# Side-chain swaps in a minibinder against Phage Tail Protein X

The target was Phage Tail Protein X: MRTVVSRDGDLVPQLLWLSLGRDDDEAEEALYMVNPGLALYGPVLPAGVEIKLPILPEPVPTRVMNIWD

The starting minibinder was: SDLEEVLRLAEELKRLVKRALEEHPEEVDELIADAERVQRMKKHYLRLIAHYREHGRDEPEAWERILRDYAEEVKQYAREQIEEARRILAQ

All structures and binding changes described here were predicted by computer, not measured.

1. The first mutant carried Q39H, in the binder's second helix, where Gln39 rested against the target's Trp68. Set against the starting design, it was predicted to be a weaker binder and was dropped. It could not be placed on the target with confidence, so no contacts explained the loss.

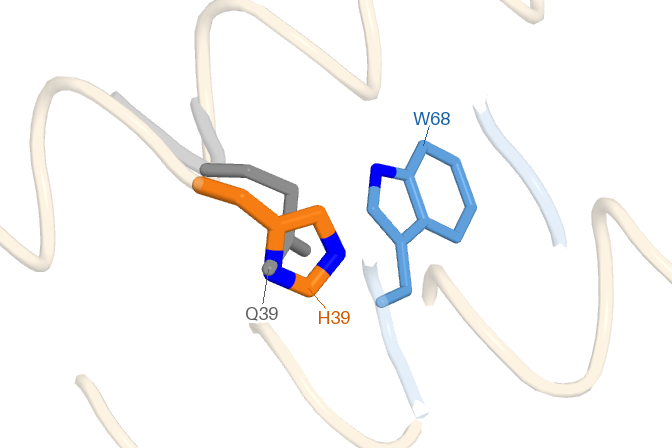
Q39H beside target Trp68, with the old side chain in gray, the new one in orange and the target's residues in blue. Throughout, dashed lines are the polar contacts of just the one model drawn; a bond that most other predictions lack is treated as absent in the text.

2. Farther along that helix, H51I replaced a histidine that touched the target's Pro43. For predicted binding, the swap was very harmful, and the starting design remained the parent, the best design so far. No reliable bound arrangement emerged. Perhaps isoleucine, which branches close to the backbone, fitted this spot poorly.

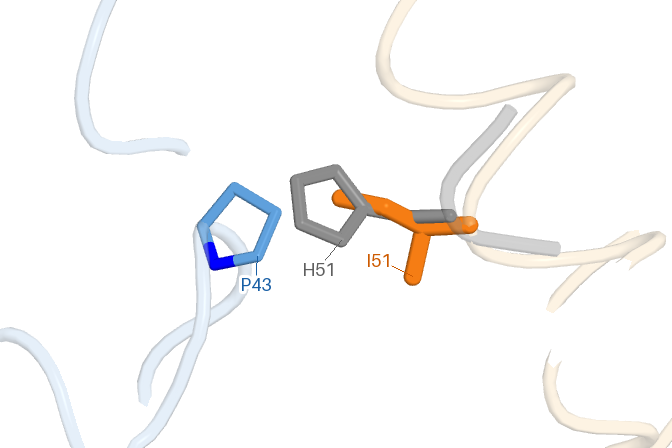
H51I beside target Pro43.

3. In the third helix, A62R replaced an alanine with no steady target contact. Predicted binding after the swap improved, and this mutant became the parent. Arg62 formed a salt bridge with target Asp8, suggesting that a long, positive side chain could reach a charge alanine could not. Elsewhere, target Arg63 gained a hydrogen bond to the backbone of binder Pro25 and a salt bridge with binder Asp29.

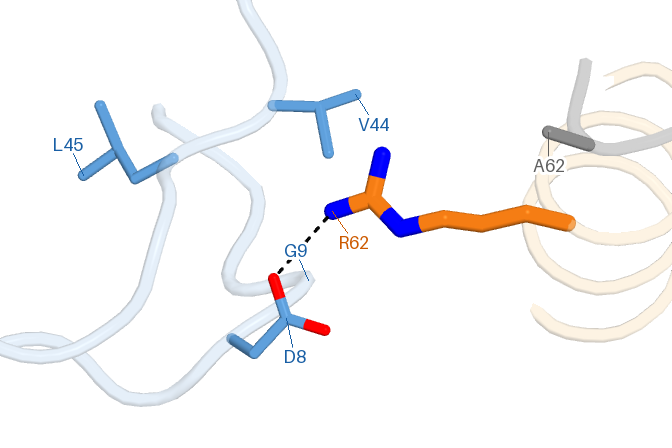
A62R with target Asp8, Gly9, Val44 and Leu45.

4. E36Q/H44W changed two residues in the second helix. Glu36 lay against target Trp68, while His44 touched target Pro13 and Asp23 and hydrogen-bonded to the latter's backbone. In terms of modelled binding, the pair made the binder superior to the parent, and both swaps were kept. Gln36 now met target Ile67, and Trp44 spread across target Val12, Pro13, Glu28 and Pro43. Binder Tyr70 also reached Pro13, while binder Arg47 lost its salt bridge to target Asp25. The broad indole ring plausibly suited this largely nonpolar patch, though the mutant did not separate the two swaps.

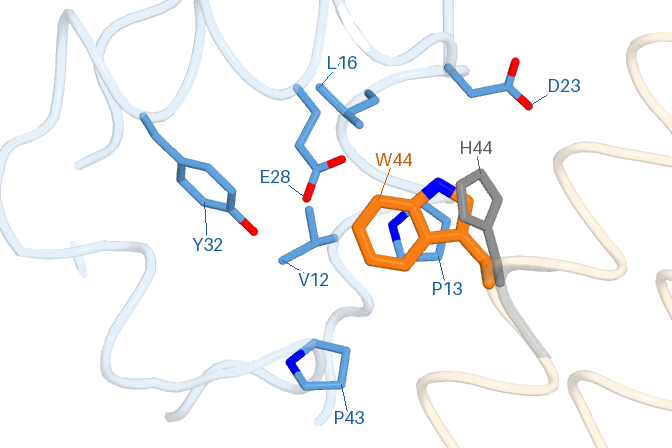
H44W among target residues including Val12, Pro13, Asp23, Glu28 and Pro43.

5. W44L put leucine in place of the tryptophan covering that patch. Set against the parent, this mutant was a much weaker binder in the prediction, so Trp44 stayed. Leu44 touched only target Leu11 and Pro13. Binder Ile32 picked up target Ile67, but the links to target Arg63 disappeared, as did the bridge from binder Lys43 to target Asp25. Hydrophobicity alone was apparently not enough at position 44.

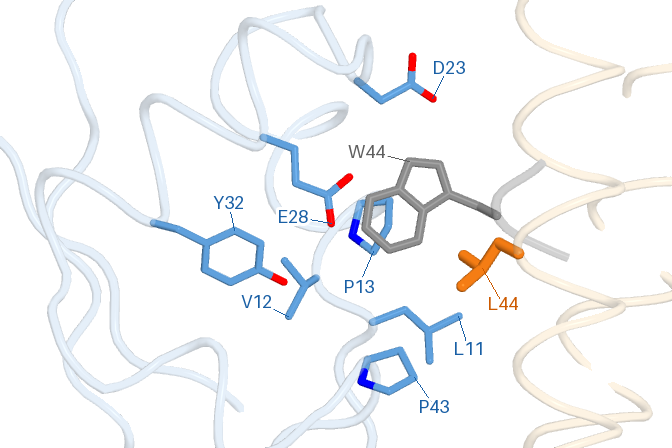
W44L among target residues including Leu11, Val12, Pro13, Glu28 and Pro43.

6. D29T/M41W, both in the second helix, replaced the aspartate paired with target Arg63 and a methionine that only grazed target Asp23. For computed binding, the combination was very harmful and was discarded. The modelled complex was too uncertain to read. Losing the salt bridge, adding bulk at position 41, or both could have been responsible.

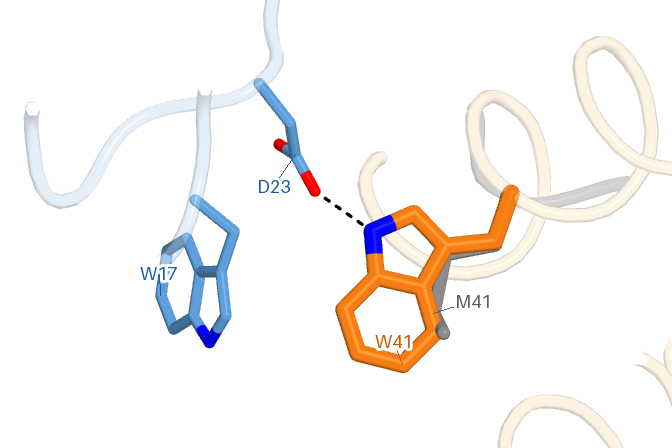
M41W with target Trp17 and Asp23.

7. L48E changed a second-helix leucine that nestled against target Leu11 and Pro43. Predicted binding after the swap was sharply reduced, and the parent stood. There was no dependable structure to inspect, but pressing a carboxylate against these nonpolar residues would probably strip away its water without offering a compensating partner.

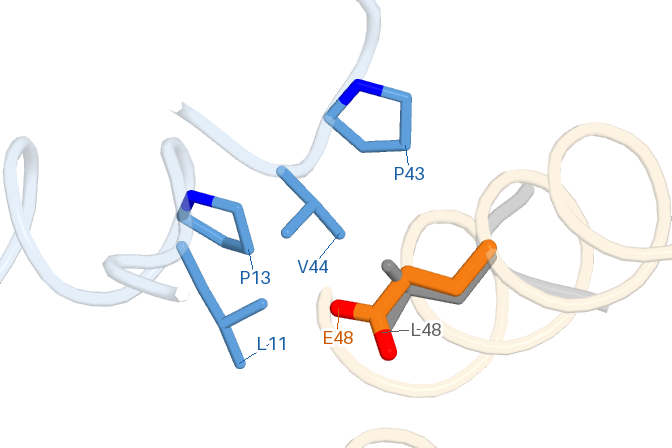
L48E with target Leu11, Pro13, Pro43 and Val44.

8. In the first helix, V17F enlarged a valine that touched target Trp68. In terms of expected binding, it made the binder inferior to the parent and was not kept. Phe17 reached both Ile67 and Trp68 of the target, but binder Pro25 and Asp29 lost their hold on target Arg63. The larger ring may have displaced this stretch of the target, gaining local contact at the expense of polar bonds nearby.

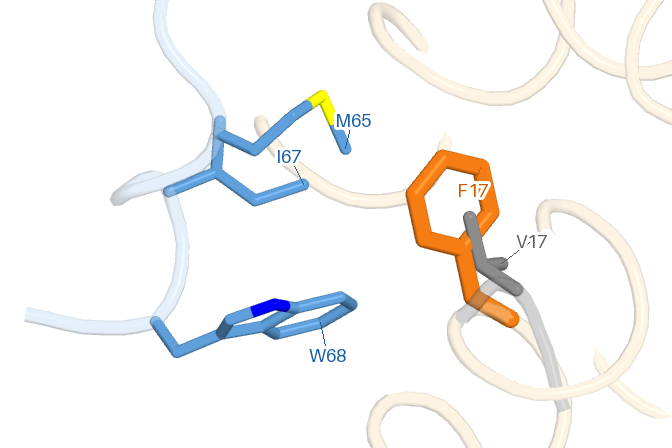
V17F with target Met65, Ile67 and Trp68.

9. H51W returned to the histidine beside target Pro43. This mutant, set against the parent, was predicted to be a stronger binder and took its place. Trp51 kept the Pro43 contact and extended over target Tyr41 and Gly42. A flat ring may have lain along this surface in a way that the branched isoleucine could not.

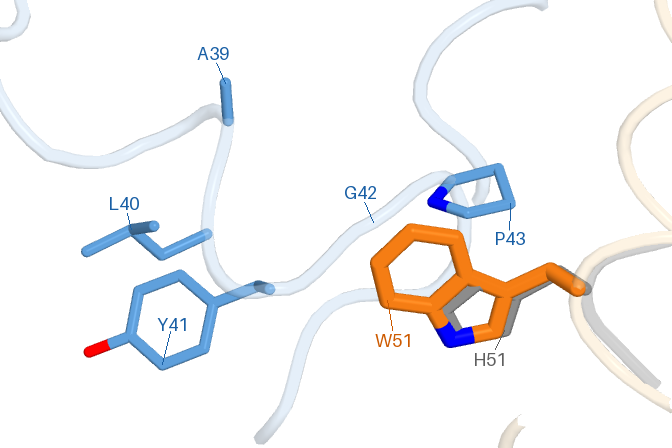
H51W with target Ala39, Leu40, Tyr41, Gly42 and Pro43.

10. R40K/M41V altered neighbours in the second helix. Arg40 lay against target Asp23 and Asp24, forming a salt bridge with Asp23, which Met41 merely brushed. For predicted binding, the pair was very harmful and was rejected. Lys40 bridged to target Asp25 and Glu28 instead, Val41 still hardly met Asp23, and binder Lys43 lost its bridge to Asp25. Either the rearranged charges or valine's poor fit to helices might have mattered.

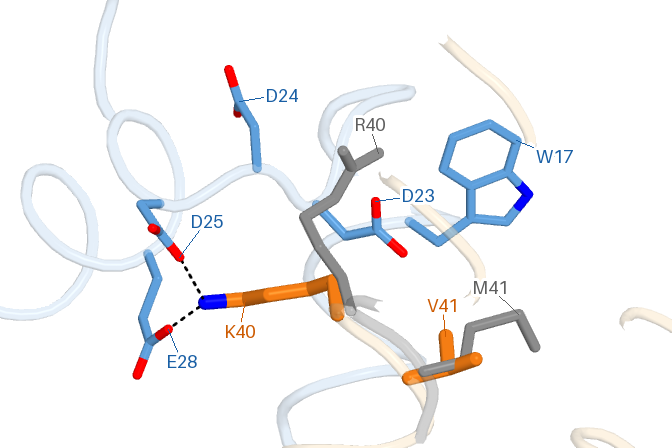
R40K/M41V with target Trp17, Asp23, Asp24, Asp25 and Glu28.

11. R47F replaced a second-helix arginine that formed a salt bridge with target Glu28. Computed binding after the swap was essentially unchanged, so the parent kept Arg47. Phe47 leaned on target Pro43, and binder Arg40 gained a hydrogen bond to the backbone of target Asp23. These gains may have roughly repaid the lost salt bridge.

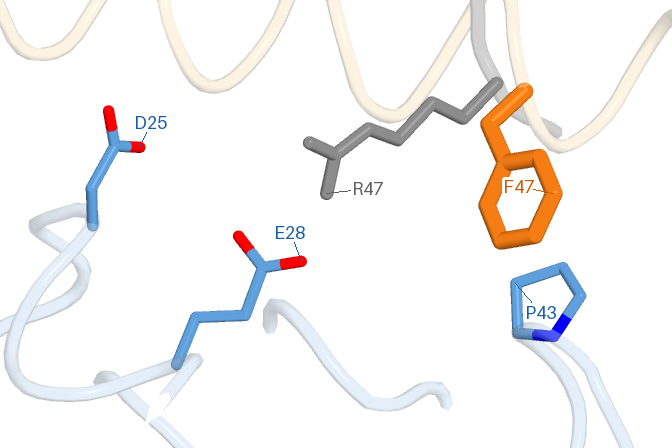
R47F with target Asp25, Glu28 and Pro43.

12. K18V/W51S changed a first-helix lysine touching target Met65 and the tryptophan lying over target Tyr41, Gly42 and Pro43. In terms of predicted binding, the pair left the binder about on par with the parent and was not adopted. Val18 skimmed target Trp68, and Ser51 retained only Pro43. Binder Gln36 gained a hydrogen bond to the backbone of target Ile67, while binder Leu21 lost Met65. Either changes elsewhere compensated for the missing ring, or position 51 tolerated a small side chain.

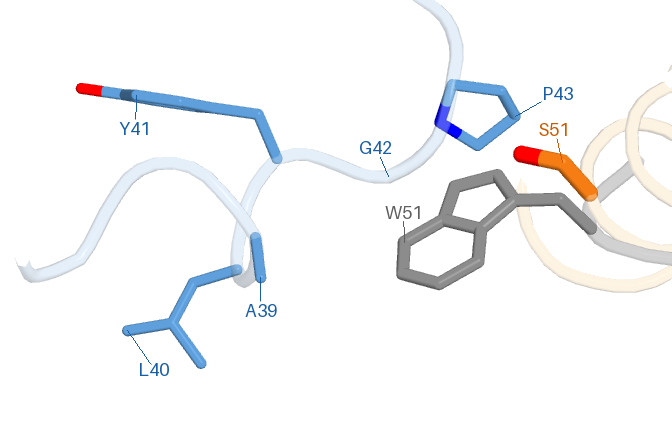
W51S with target Ala39, Leu40, Tyr41, Gly42 and Pro43.

13. R37V replaced a second-helix arginine that lay against target Trp17 and paired with target Asp23. Compared with the parent, the mutant was computed to be a far weaker binder and was set aside. Its placement on the target was uncertain. Valine presumably lacked both the reach to cover the ring and the charge to hold the aspartate.

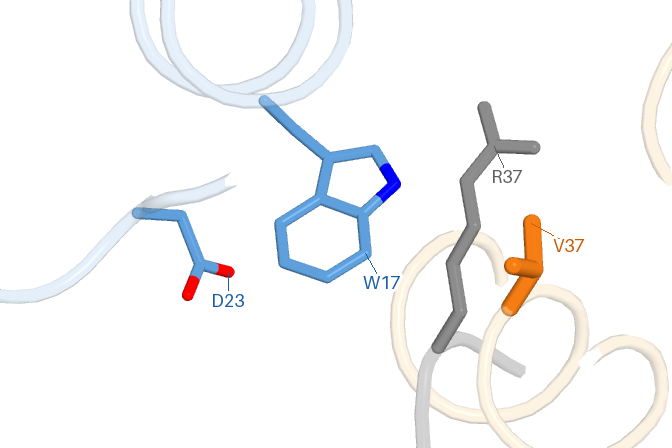
R37V with target Trp17 and Asp23.

14. W44N revisited the tryptophan spanning target Val12, Pro13, Glu28 and Pro43. For modelled binding, the swap was harmful, and Trp44 again stayed. Asn44 touched only Pro13, which binder Tyr70 no longer reached. New salt bridges, from binder Lys14 to target Asp69 and from binder Arg47 to target Asp25, did not make up the difference. Together with the leucine result, this suggested that the patch favored a large ring.

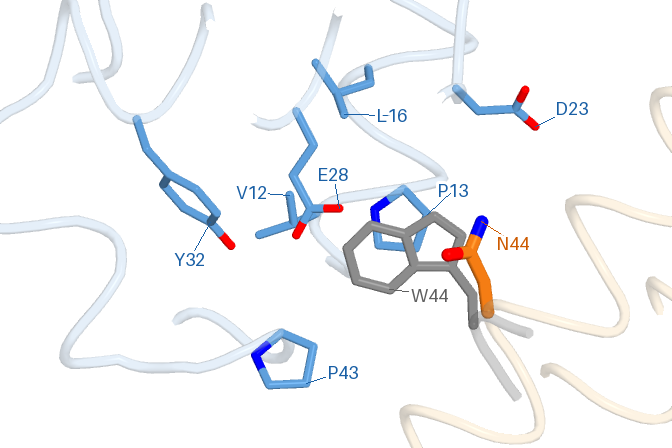
W44N among target residues including Val12, Pro13, Glu28 and Pro43.

15. R40K, now alone, replaced the arginine that touched target Asp24 and bridged to Asp23. Predicted binding after the swap improved, and the mutant became the parent. Lys40 paired with target Asp25 and Glu28, while binder Arg37 settled against Asp23, possibly spreading the positive charges better over this acidic patch. Mutant 10 had come from the same parent and differed only by M41V, so valine was the damaging swap there, at least alongside Lys40. Its faint target contact did not explain why.

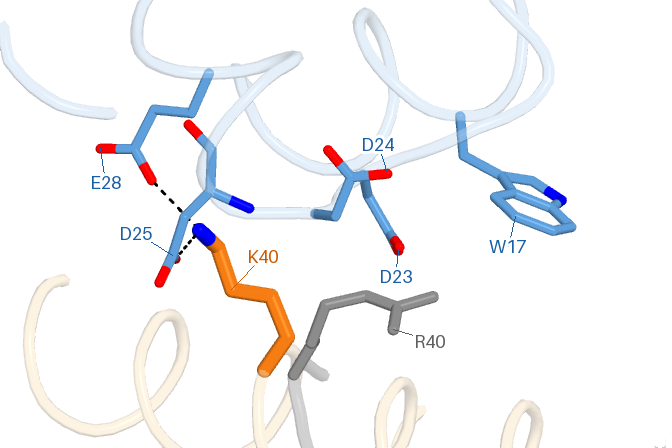
R40K with target Trp17, Asp23, Asp24, Asp25 and Glu28.

16. E26D/Q36N shortened two binder side chains: Glu26, in a loop at the fringe of target Arg63, and Gln36, which by now scarcely reached target Ile67. In terms of expected binding, the pair left the binder roughly level with the parent, which was retained. Asp26 stayed marginal, and Asn36 hydrogen-bonded to the backbone of target Val64. That bond may have gained little over bonding to water.

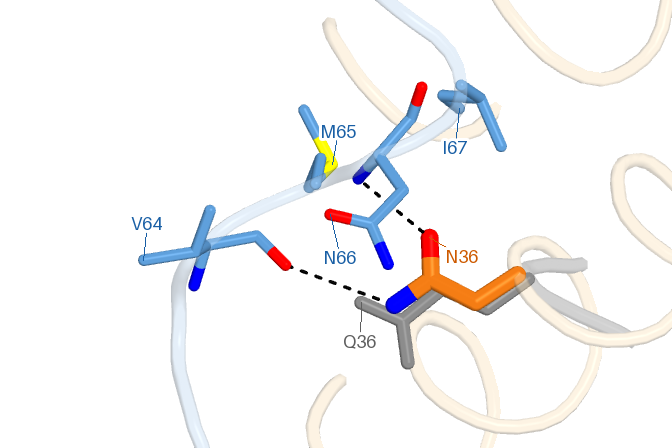
Q36N with target Val64, Met65, Asn66 and Ile67.

17. L13W enlarged a first-helix leucine that had no lasting contact with the target. Set against the parent, the mutant was predicted to be a weaker binder and was dropped. Trp13 made no steady contact either, yet binder Pro25 lost its hydrogen bond to target Arg63, and binder Ala35 parted from target Trp68. The added bulk may have acted indirectly, by disturbing how the binder's helices sat together.

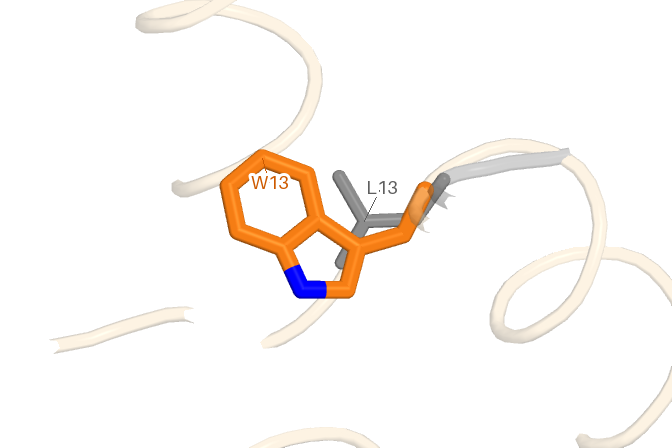
L13W, with no target residue near enough to be drawn.

The best design overall was mutant 15, carrying E36Q/R40K/H44W/H51W/A62R. It was predicted to bind far better than the starting design, with a confidently modelled interface. Its sequence was: SDLEEVLRLAEELKRLVKRALEEHPEEVDELIADAQRVQKMKKWYLRLIAWYREHGRDEPERWERILRDYAEEVKQYAREQIEEARRILAQ

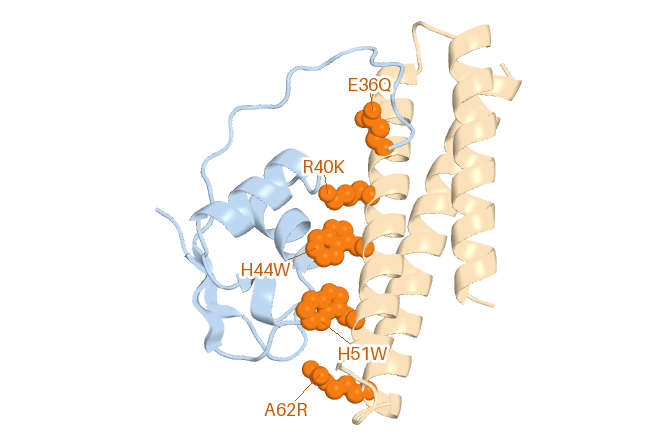
The final complex, with the target in pale blue, the binder in pale orange and the side chains that differ from the start as orange spheres.

The predictions favored a nonpolar centre on the binder's second helix: a large aromatic at 44 over target Val12, Pro13 and Pro43, and leucine at 48 against Leu11 and Pro43. Tryptophan at 51 helped, although serine was tolerated alongside K18V. Around that centre they favored positive side chains facing the target's acids, with Arg37 at Asp23 and Trp17, Lys40 at Asp25 and Glu28, and Arg62 at Asp8. Position 47 accepted either arginine or phenylalanine.

Binder Lys14, Val17, Ala35 and Gln39 surrounded target Trp68, while binder Pro25 and Asp29 held target Arg63. In the third helix, Trp63 and Ile66 covered target Val44, Tyr70 met target Leu11 and Pro13, and Glu73 hydrogen-bonded to target Gln14, though these third-helix positions went untested.

The predictions argued against smaller side chains at 44, a negative charge at 48, valine at 37 or 41, isoleucine at 51, histidine at 39, and bulky aromatics at 13 or 17.